# Redesigning a minibinder against anaerobic sulfatase-maturating enzyme, one variant at a time

The target is a bacterial anaerobic sulfatase-maturating enzyme.

Target sequence: MTGSQVIDAEEDRHKLVVEYKDALQPADFYHNFKQRGIRSVQLIPYLEFDDRGDLTAASVTAELWGKFLIALFECWVRADISRISIELFDATLQKWCGSENPQPRRDCQACDWHRLCPHARQETPDSVLCAGYQAFYSYSAPHMRVMRDLIKQHRSPMELMTMLR

Starting binder: VIDFESITDLESLRKLLKKVERAAKKNPESKEIQNFLRAVRSQLRTFEEFGFEDLSNFKHIFDLMGGKPVYEEIAKQ

A model of the two together, with the target as the first chain:
């Protein structure tokens, strides 16, 4: 294993680190991994903490992370539903299709999105990006509801791509 | 018998469709098999519409549509 990528051998999933400069150009980032033939992706935001436990300026901010995720979701939802696996998007759709509502952490009880959010059960380093994930869940909600409703009707969620043309 | 992990292209999806069609004909009152047939047809039609050749997320989508138990039932036939 070399470089910034780690391939999950069991599922052929590529772990792609998203640095600050990558997050500024989300469409280029998306098309780059797609052009490289990568079809199964886990997005990992680059976070760097100083000695005081604060994020450094090299880190992706919560606002930028939200904008990045939304822009990637626009690329994916229009062209690549079912063709490309993006872990966050797959997990979000799975949560929309399910009915589980496990108890969230105290900090997340007032969040409208705690049922969808993996950080609502266990704090992780990504929890500093909470506002970014909230923006993504809010933006994607109407698209996810259409996909859920299609799935309930035993129709492919890819039909949303036809609807968005 | 087709394993979901082996359904990675349009041809293998067409083979799955043929198996599901046979099972649906044998089981006209099974809501589960009829629903799975509808799902497979919808997926295939959309892949053909967009000209897709590979299926990176097929298993996940079919699991969400309740396909695994139905597929396992069909595979026994």
């Amino acid at each position: 294993m070399t470089g910034s990528q780690v391939i999950d051998a069991e599922e052929d999933r590529h772990k792609l680190v998203v640095e600050y400069k990558d997050a500024l150009q989300p469409a280029d980032f998306y098309h780059n991994f797609k052009q490289r033939g990568i079809r199964s992706v886990q997005l990992i935001p680059y976070l760097e903490f100083d000695d005081r436990g604060d994020l450094t300026a090299a880190s992706v901010t919560a606002e930028l992370w939200g904008k990045f995720l939304i822009a990637l979701f626009e690329c994916w939802v229009r062209a690549d539903i079912s063709r490309i696996s993006i872990e966050l998007f797959d997990a979000t759709l799975q949560k929309w299709c399910g009915s589980e509502n496990p108890q969230p952490r105290r900090d997340c009880q007032a969040c409208d999105w705690h049922r969808l959010c993996p950080h609502a059960r266990q704090e992780t380093p990504d929890s500093v990006l909470c506002a970014g994930y909230q923006a993504f869940y809010s933006y994607s909600a109407p698209h996810m509801r259409v996909m859920r409703d299609l799935i309930k009707q035993h129709r492919s969620p890819m039909e949303l791509m036809t609807m968005l043309r | 018998v087709i394993d979901f992990e082996s359904i990675t292209d349009l041809e293998s999806l067409r083979k799955l469709l043929k198996k599901v069609e046979r099972a649906a004909k044998k089981n006209p009152e099974s809501k589960e098999i009829q629903n799975f047939l509808r799902a497979v047809r919808s997926q295939l039609r959309t892949f053909e519409e967009f000209g897709f050749e590979d299926l990176s997320n097929f298993k996940h989508i079919f699991d969400l549509m309740g396909g695994k138990p139905v597929y396992e039932e069909i595979a026994k036939q």

Every structure and every effect described here is computed, read from a structure prediction model's view of the interface, and none has been tested by experiment.

## Arg38→Leu/Ser42→Tyr/Gln43→His

Q: The first parent is the starting design itself. Three neighbouring positions on the binder's second helix change together: Arg38 becomes leucine, Ser42 becomes tyrosine and Gln43 becomes histidine. How does the model respond?

A: This variant is much less likely to bind, by the model, and the parent stays. Before the change, Arg38 lies against the target's His154. Ser42 touches Arg155 and hydrogen-bonds to Glu159 and to the backbone of Ser156, while Gln43 hydrogen-bonds to Ser82 and Ser156. Afterwards the model cannot place the binder reliably, so there are no new contacts to interpret. Tyrosine is far bulkier than serine, which may be a problem in a spot this closely engaged, but the three mutations arrive together and none can be singled out.

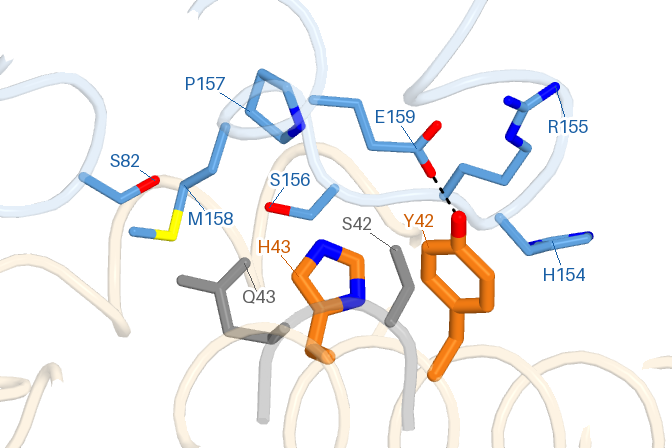
Ser42→Tyr and Gln43→His near target residues Ser82, His154, Ser156 and Glu159, with the old side chains in gray, the new ones in orange and the target in blue. Dashes in these pictures mark polar contacts in a single prediction; some don't hold up in repeat predictions, and the text doesn't count them.

## His60→Phe

Q: Position 60 sits on the binder's third helix. What does swapping its histidine for phenylalanine do?

A: The modelled interface improves, and this variant becomes the new parent. The histidine side chain hydrogen-bonds to the backbone of the target's Asp90 and rests against that residue. Phenylalanine gives up the hydrogen bond but still touches Asp90 and reaches Gln94 as well. Elsewhere, the binder's Asp54 gains a salt bridge with the target's Arg83. The likely inference is that histidine's polar contact is dispensable here; whether the aromatic ring itself matters is a separate question.

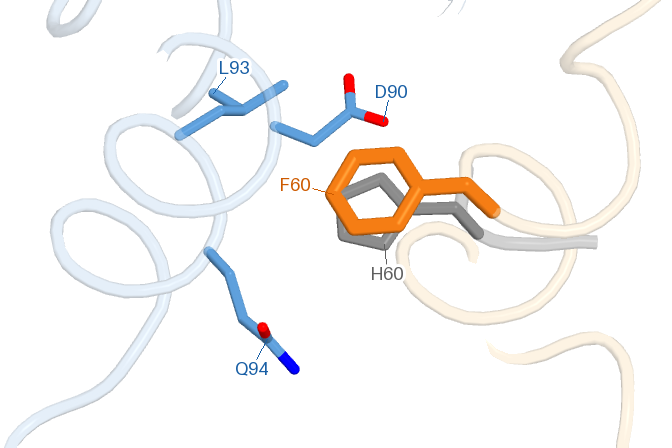
His60→Phe beside target residues Asp90, Leu93 and Gln94.

## Phe60→Gly

Q: The same position again, now taken to the other extreme: what if the new phenylalanine is cut back to glycine, which has no side chain?

A: The prediction hardly moves, and the parent is kept. Phe60's contacts with Asp90 and Gln94 shrink to a faint touch on Gln94. The loop before this helix loosens too: Asn57 loses its backbone hydrogen bond with the target's Ser82, and Asp54 loses a salt bridge with Arg39. Those losses would suggest a penalty, and the contacts do not explain why none appears. The result does imply that the ring's own contacts contribute little to the score.

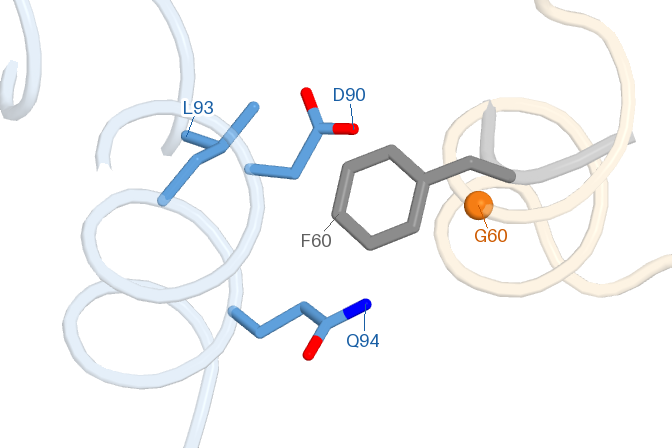
Phe60→Gly beside target residues Asp90, Leu93 and Gln94.

## Asp63→Phe

Q: Asp63 is also on the third helix, but it has no lasting contact with the target. What follows from replacing it with phenylalanine?

A: The variant is less likely to bind, by the model, so the parent remains. The new phenylalanine finds no steady partner on the target either. Around it the contacts reshuffle: the binder's Met65 now reaches Ile151 and His154, while Asp54 loses its salt bridge with Arg39 and Gln43 lets go of Met158. That mixture does not settle the matter. A plausible inference is that trading a charged side chain for a large hydrophobic one is unhelpful where the target offers it nothing to cover.

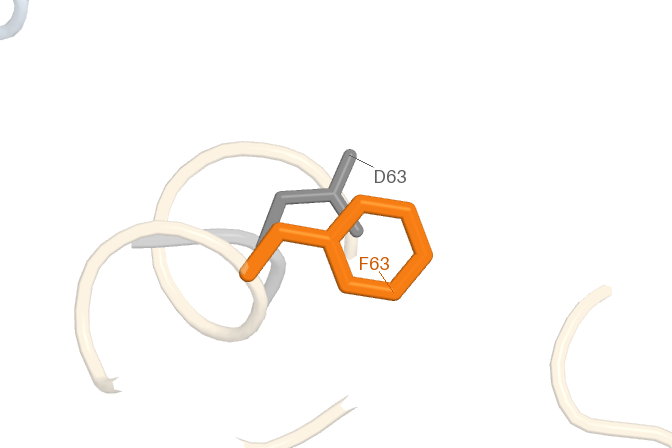
Asp63→Phe on the binder's third helix, with no target residue near enough to be drawn.

## Asn35→Thr

Q: Asn35 lies towards the start of the second helix. Threonine is smaller but still polar. Is it an adequate stand-in?

A: Not according to the prediction: the modelled interface deteriorates sharply, and the parent stays. Asn35 both touches the target's His154 and hydrogen-bonds to it. Threonine keeps the touch and loses the hydrogen bond. Met65 picks up contacts with Ile151 and His154, which evidently do not compensate. The natural inference is that the hydrogen bond to His154 matters, and that being polar is not enough if the side chain doesn't make it.

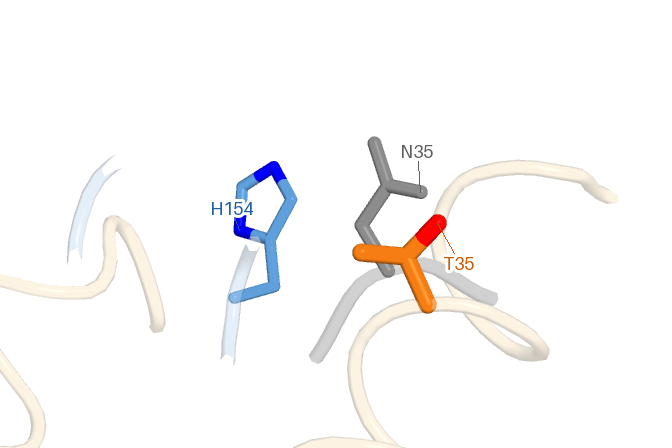
Asn35→Thr beside target residue His154.

## Glu49→Ala

Q: Further along the second helix, Glu49 carries a negative charge. What does the model make of trimming it to alanine?

A: Almost nothing changes in the predicted ranking, and the parent is retained. Glu49 makes a hydrogen bond to the target's Thr162 and a salt bridge with Arg165. Alanine can do neither, and only grazes Arg165. On paper that is a real loss, so the inference is that this charged pairing adds little to the modelled interface. A salt bridge in a structure is not always worth much.

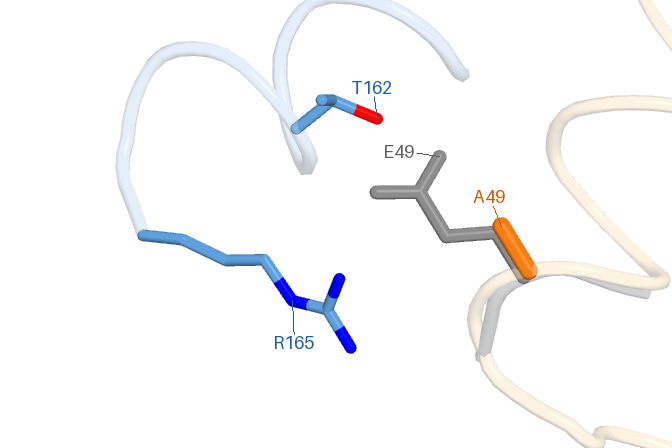
Glu49→Ala beside target residues Thr162 and Arg165.

## Asn57→Thr

Q: Asn57 sits in the loop between the second and third helices. How does threonine fare in its place?

A: It ranks level with the parent, which is carried forward unchanged. Asn57 is well connected: its backbone pairs with that of the target's Ser82, its side chain hydrogen-bonds to Asp90, and it lies against Ser82, Ile84 and Ser85. With threonine, only a slight contact with Ser82 survives, and neighbouring Ser56 loses a backbone hydrogen bond with Arg83. The contacts alone do not explain why so much can go at so little predicted cost.

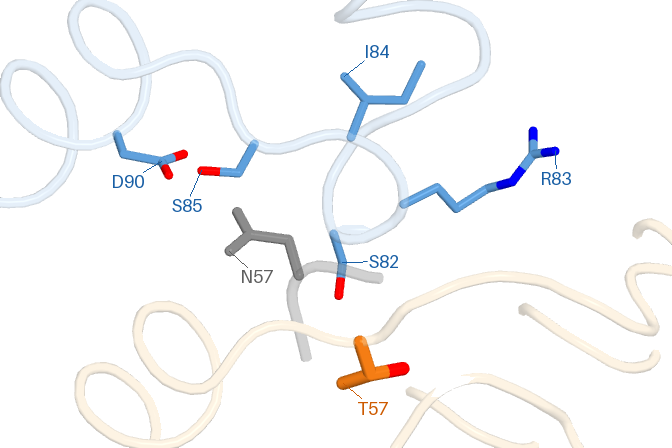
Asn57→Thr beside target residues Ser82, Ile84, Ser85 and Asp90.

## Gln43→His/Thr46→Val

Q: Histidine returns at position 43, this time without the changes at 38 and 42, and joined by valine at position 46. Both sites are on the second helix. What is the outcome?

A: The variant is more likely to bind, by the model, and becomes the new parent. His43 keeps everything the glutamine had: hydrogen bonds to the target's Ser82 and Ser156, plus contact with Ser156 and Met158. Val46 still covers Met158, as threonine did, and adds contact with Glu159. Valine is the more hydrophobic of the two, which may suit the methionine, but the mutations come as a pair and the gain can't be divided between them. The result also makes histidine at 43 an unlikely sole culprit in the opening variant.

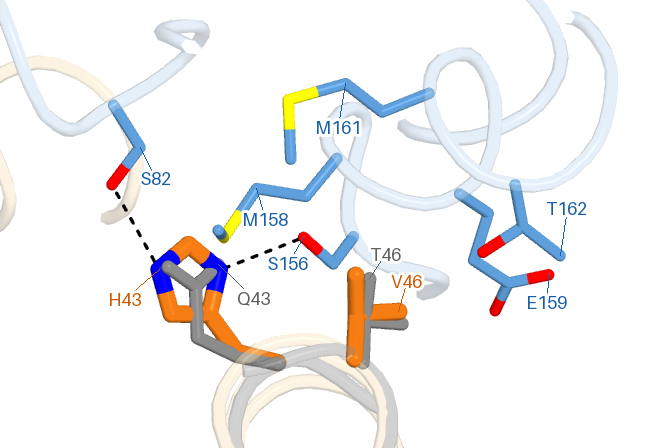
Gln43→His and Thr46→Val near target residues Ser82, Ser156, Met158 and Glu159.

## Glu53→Asp/Ser56→Ala

Q: Two loop positions change here. Glu53 becomes aspartate, keeping its charge, and Ser56 becomes alanine, losing its hydroxyl. Does the model register it?

A: Barely, if at all; the parent holds its place. Neither residue 53 has a steady contact with the target. The Ser56 side chain hydrogen-bonds to the backbone of Arg83 and touches Arg39. Alanine keeps the touch, and its own backbone now pairs with that of Arg83. A reasonable inference is that the serine hydroxyl is replaceable, since a backbone hydrogen bond can form at the same place.

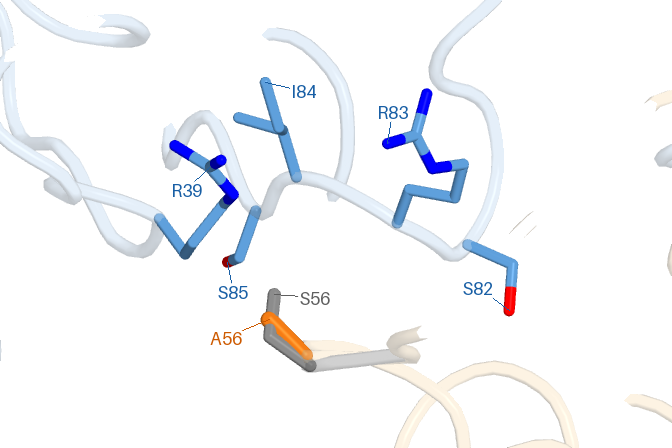
Ser56→Ala beside target residues Arg39, Ser82 and Arg83.

## Phe50→Leu/Phe52→Tyr/Asp54→Asn

Q: Three mutations now span the end of the second helix and the loop after it: Phe50 to leucine, Phe52 to tyrosine and Asp54 to asparagine. Where does this leave the interface?

A: About where it was, by the model, and the parent is kept. Leu50 preserves the contacts with the target's Met161, Thr162 and Arg165. Tyr52 stays on Arg83 and gains a hydrogen bond to Arg165, but leaves Met158 and Met161. Asn54, lacking a charge, loses the salt bridges with Arg39 and Arg83. Gains and losses may simply offset one another, and with three changes at once no single one can be judged.

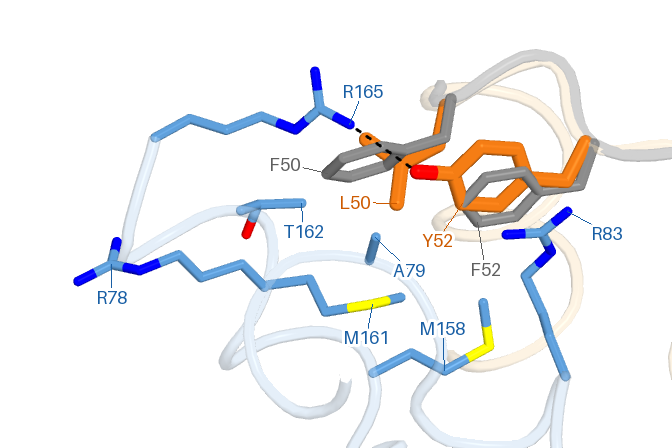
Phe50→Leu and Phe52→Tyr near target residues Arg83, Met158, Met161 and Arg165.

## Phe47→Ala/Glu53→Asp/Ser56→Ala

Q: The loop pair at 53 and 56 comes back, on the same parent as before, now with Phe47 on the second helix cut down to alanine. What does the third mutation add?

A: The modelled interface improves, and this variant becomes the new parent. Phe47 has only a faint contact with the target's Met158, and so does Ala47. Asp54 gives up its bonds to Arg83, while Arg45 gains a salt bridge with Glu159. Since the loop pair alone made no real difference, Phe47→Ala is the likeliest source of the gain, perhaps only in this company. One inference is that a large hydrophobic side chain making so little contact is better replaced by a small one.

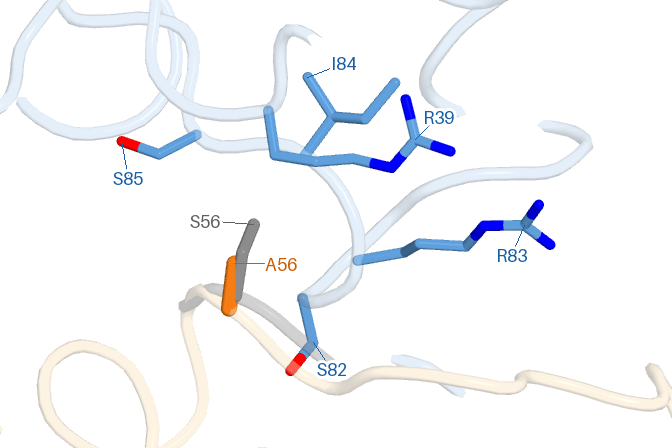
Ser56→Ala beside target residues Arg39, Ser82 and Arg83.

## His43→Lys

Q: Position 43 now goes from histidine to lysine, which is longer, flexible and positively charged. How is it received?

A: Poorly: the variant is much less likely to bind, by the model, and the parent stays. The hydrogen bonds from His43 to the target's Ser82 and Ser156 vanish, leaving a marginal contact with Met158. The damage spreads to the loop, where Asn57 loses its hydrogen bonds to Ser82 and Asp90. The inference is that lysine's polarity cannot replace the specific hydrogen bonds histidine makes to the two serines.

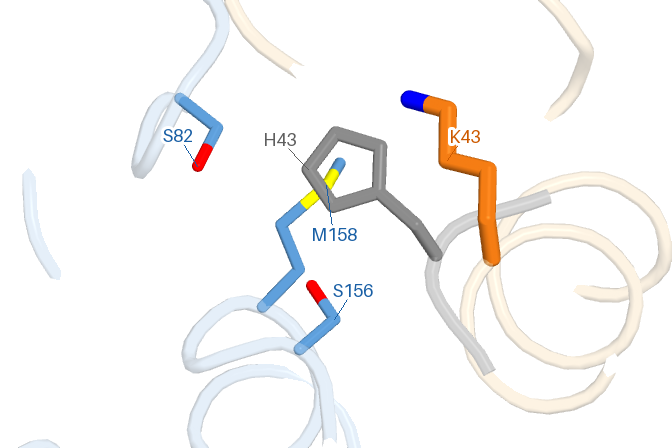
His43→Lys beside target residues Ser82, Ser156 and Met158.

## Ile2→Leu

Q: Ile2 sits near the very start of the binder, in a loop away from the target. What effect does leucine have?

A: No appreciable one, and the parent is unchanged. Neither side chain has a steady contact with the target, and both are hydrophobic and similar in size. A neutral prediction is what such a conservative swap would suggest.

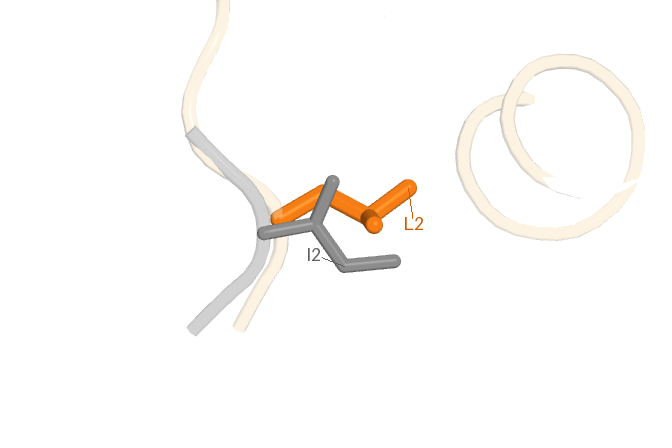
Ile2→Leu near the start of the binder, with no target residue near enough to be drawn.

## His43→Ile/Asn57→His

Q: Here position 43 becomes isoleucine, a purely hydrophobic residue, while Asn57 in the loop becomes histidine. What does the pair do?

A: The modelled interface deteriorates, and the parent is kept. Ile43 holds on to the target's Met158 but loses the hydrogen bonds to Ser82 and Ser156. His57, by contrast, keeps its hydrogen bonds to Ser82 and Asp90 and adds contact with Ile84. The contacts therefore point to position 43, where isoleucine has no polar group to offer the serines, though the pair was not separated.

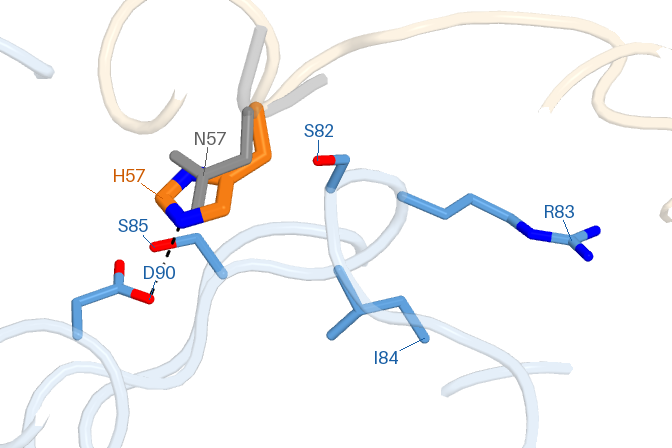
Asn57→His beside target residues Ser82, Ile84, Ser85 and Asp90.

## Phe60→Met/Ile61→Val

Q: Two adjacent residues on the third helix change to other hydrophobic ones, Phe60 to methionine and Ile61 to valine. Does the exact shape matter?

A: Little, on this evidence: the variant is about as likely to bind as the parent, by the model, and the parent remains. Met60 meets the same Asp90 and Gln94 on the target. The shorter Val61 keeps its contact with Pro157 and loses the one with Ser82. The inference is that similar hydrophobic side chains are interchangeable here.

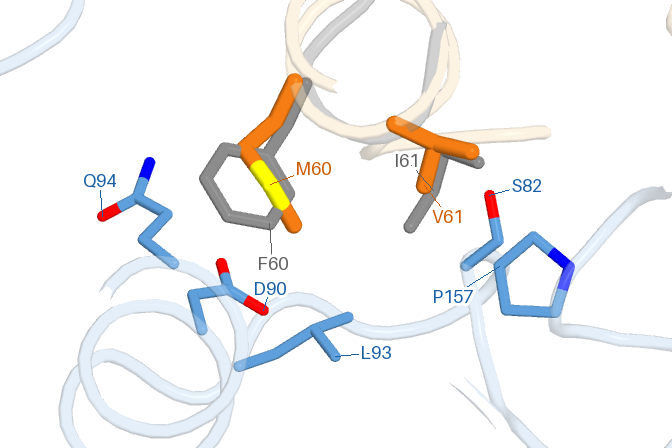
Phe60→Met and Ile61→Val near target residues Ser82, Asp90, Gln94 and Pro157.

## Asn35→Val

Q: Asn35 is revisited with valine, close to threonine in shape but without the hydroxyl. What does the model say?

A: The variant is less likely to bind, and the parent stays. Val35 still lies against the target's His154, but the hydrogen bond is gone, just as it was with threonine. Both replacements keep the contact and lose the bond, which strengthens the inference that the bond is what counts.

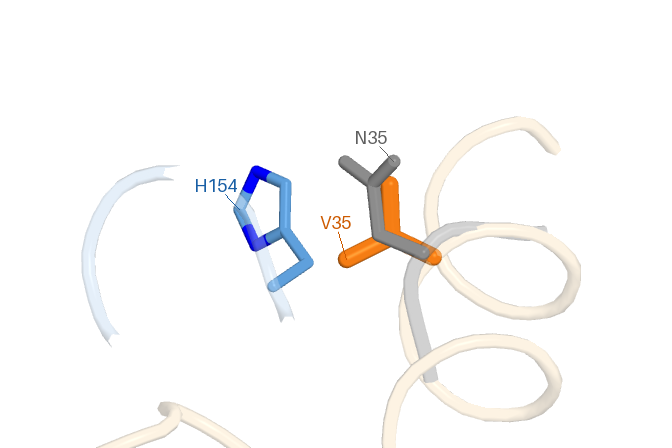
Asn35→Val beside target residue His154.

## Met65→Leu

Q: Met65, late in the third helix, is exchanged for leucine. How do the two compare?

A: They are practically equal in the prediction, so the parent is retained. Both touch the target's Ile151. The inference is that this spot asks for a hydrophobic side chain of moderate size, without distinguishing between these two.

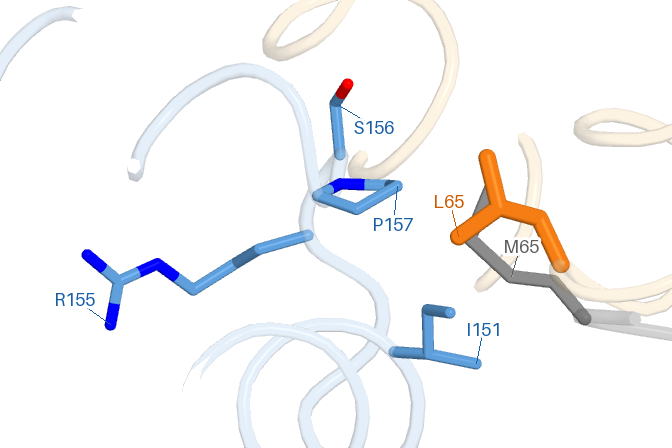
Met65→Leu near target residues Ile151, Ser156 and Pro157.

## The final design

The best design overall is the variant that introduced Phe47→Ala/Glu53→Asp/Ser56→Ala, which also carries His60→Phe and Gln43→His/Thr46→Val from earlier parents. By the model, it is far more likely to bind than the starting design.

Final binder: VIDFESITDLESLRKLLKKVERAAKKNPESKEIQNFLRAVRSHLRVAEEFGFDDLANFKFIFDLMGGKPVYEEIAKQ

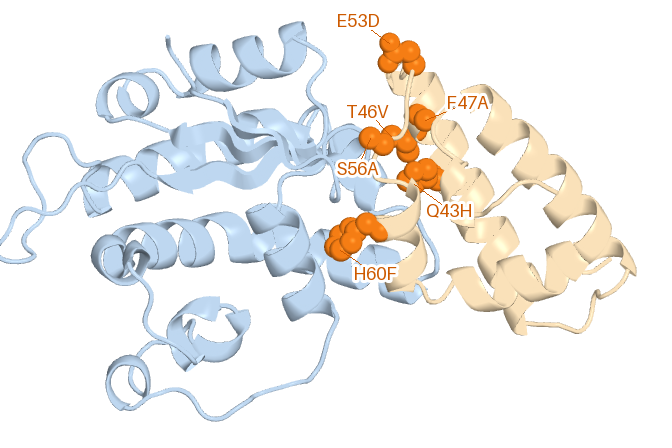
The whole final complex, with the target in pale blue, the binder in pale orange and the side chains that differ from the start as orange spheres.

## What this target wants from a binder

The predictions favor a second helix that answers the target's polar groups precisely. Position 35 wants asparagine, hydrogen-bonded to His154; threonine and valine both fall short. Position 43 wants a side chain that hydrogen-bonds to Ser82 and Ser156. Histidine does this, as glutamine did; lysine fails badly, and isoleucine does poorly in a pair. Beside them, valine at 46 suits Met158, though its benefit was never separated from that of His43.

The third helix is more forgiving. Position 60 does not need histidine's hydrogen bond, and phenylalanine, glycine and, alongside Val61, methionine all rank alike. Positions 61 and 65 accept similar hydrophobic residues against Pro157 and Ile151. In the loop, threonine at 57 and alanine at 56 cost little, and at the end of the second helix so does losing Glu49's salt bridge.

What to avoid is bulky hydrophobic surface with little to cover: phenylalanine hurts at 63, and replacing it at 47 probably helps. Changing 38, 42 and 43 all at once is also disfavored, with leucine at 38 and tyrosine at 42 the likelier suspects, neither tested alone.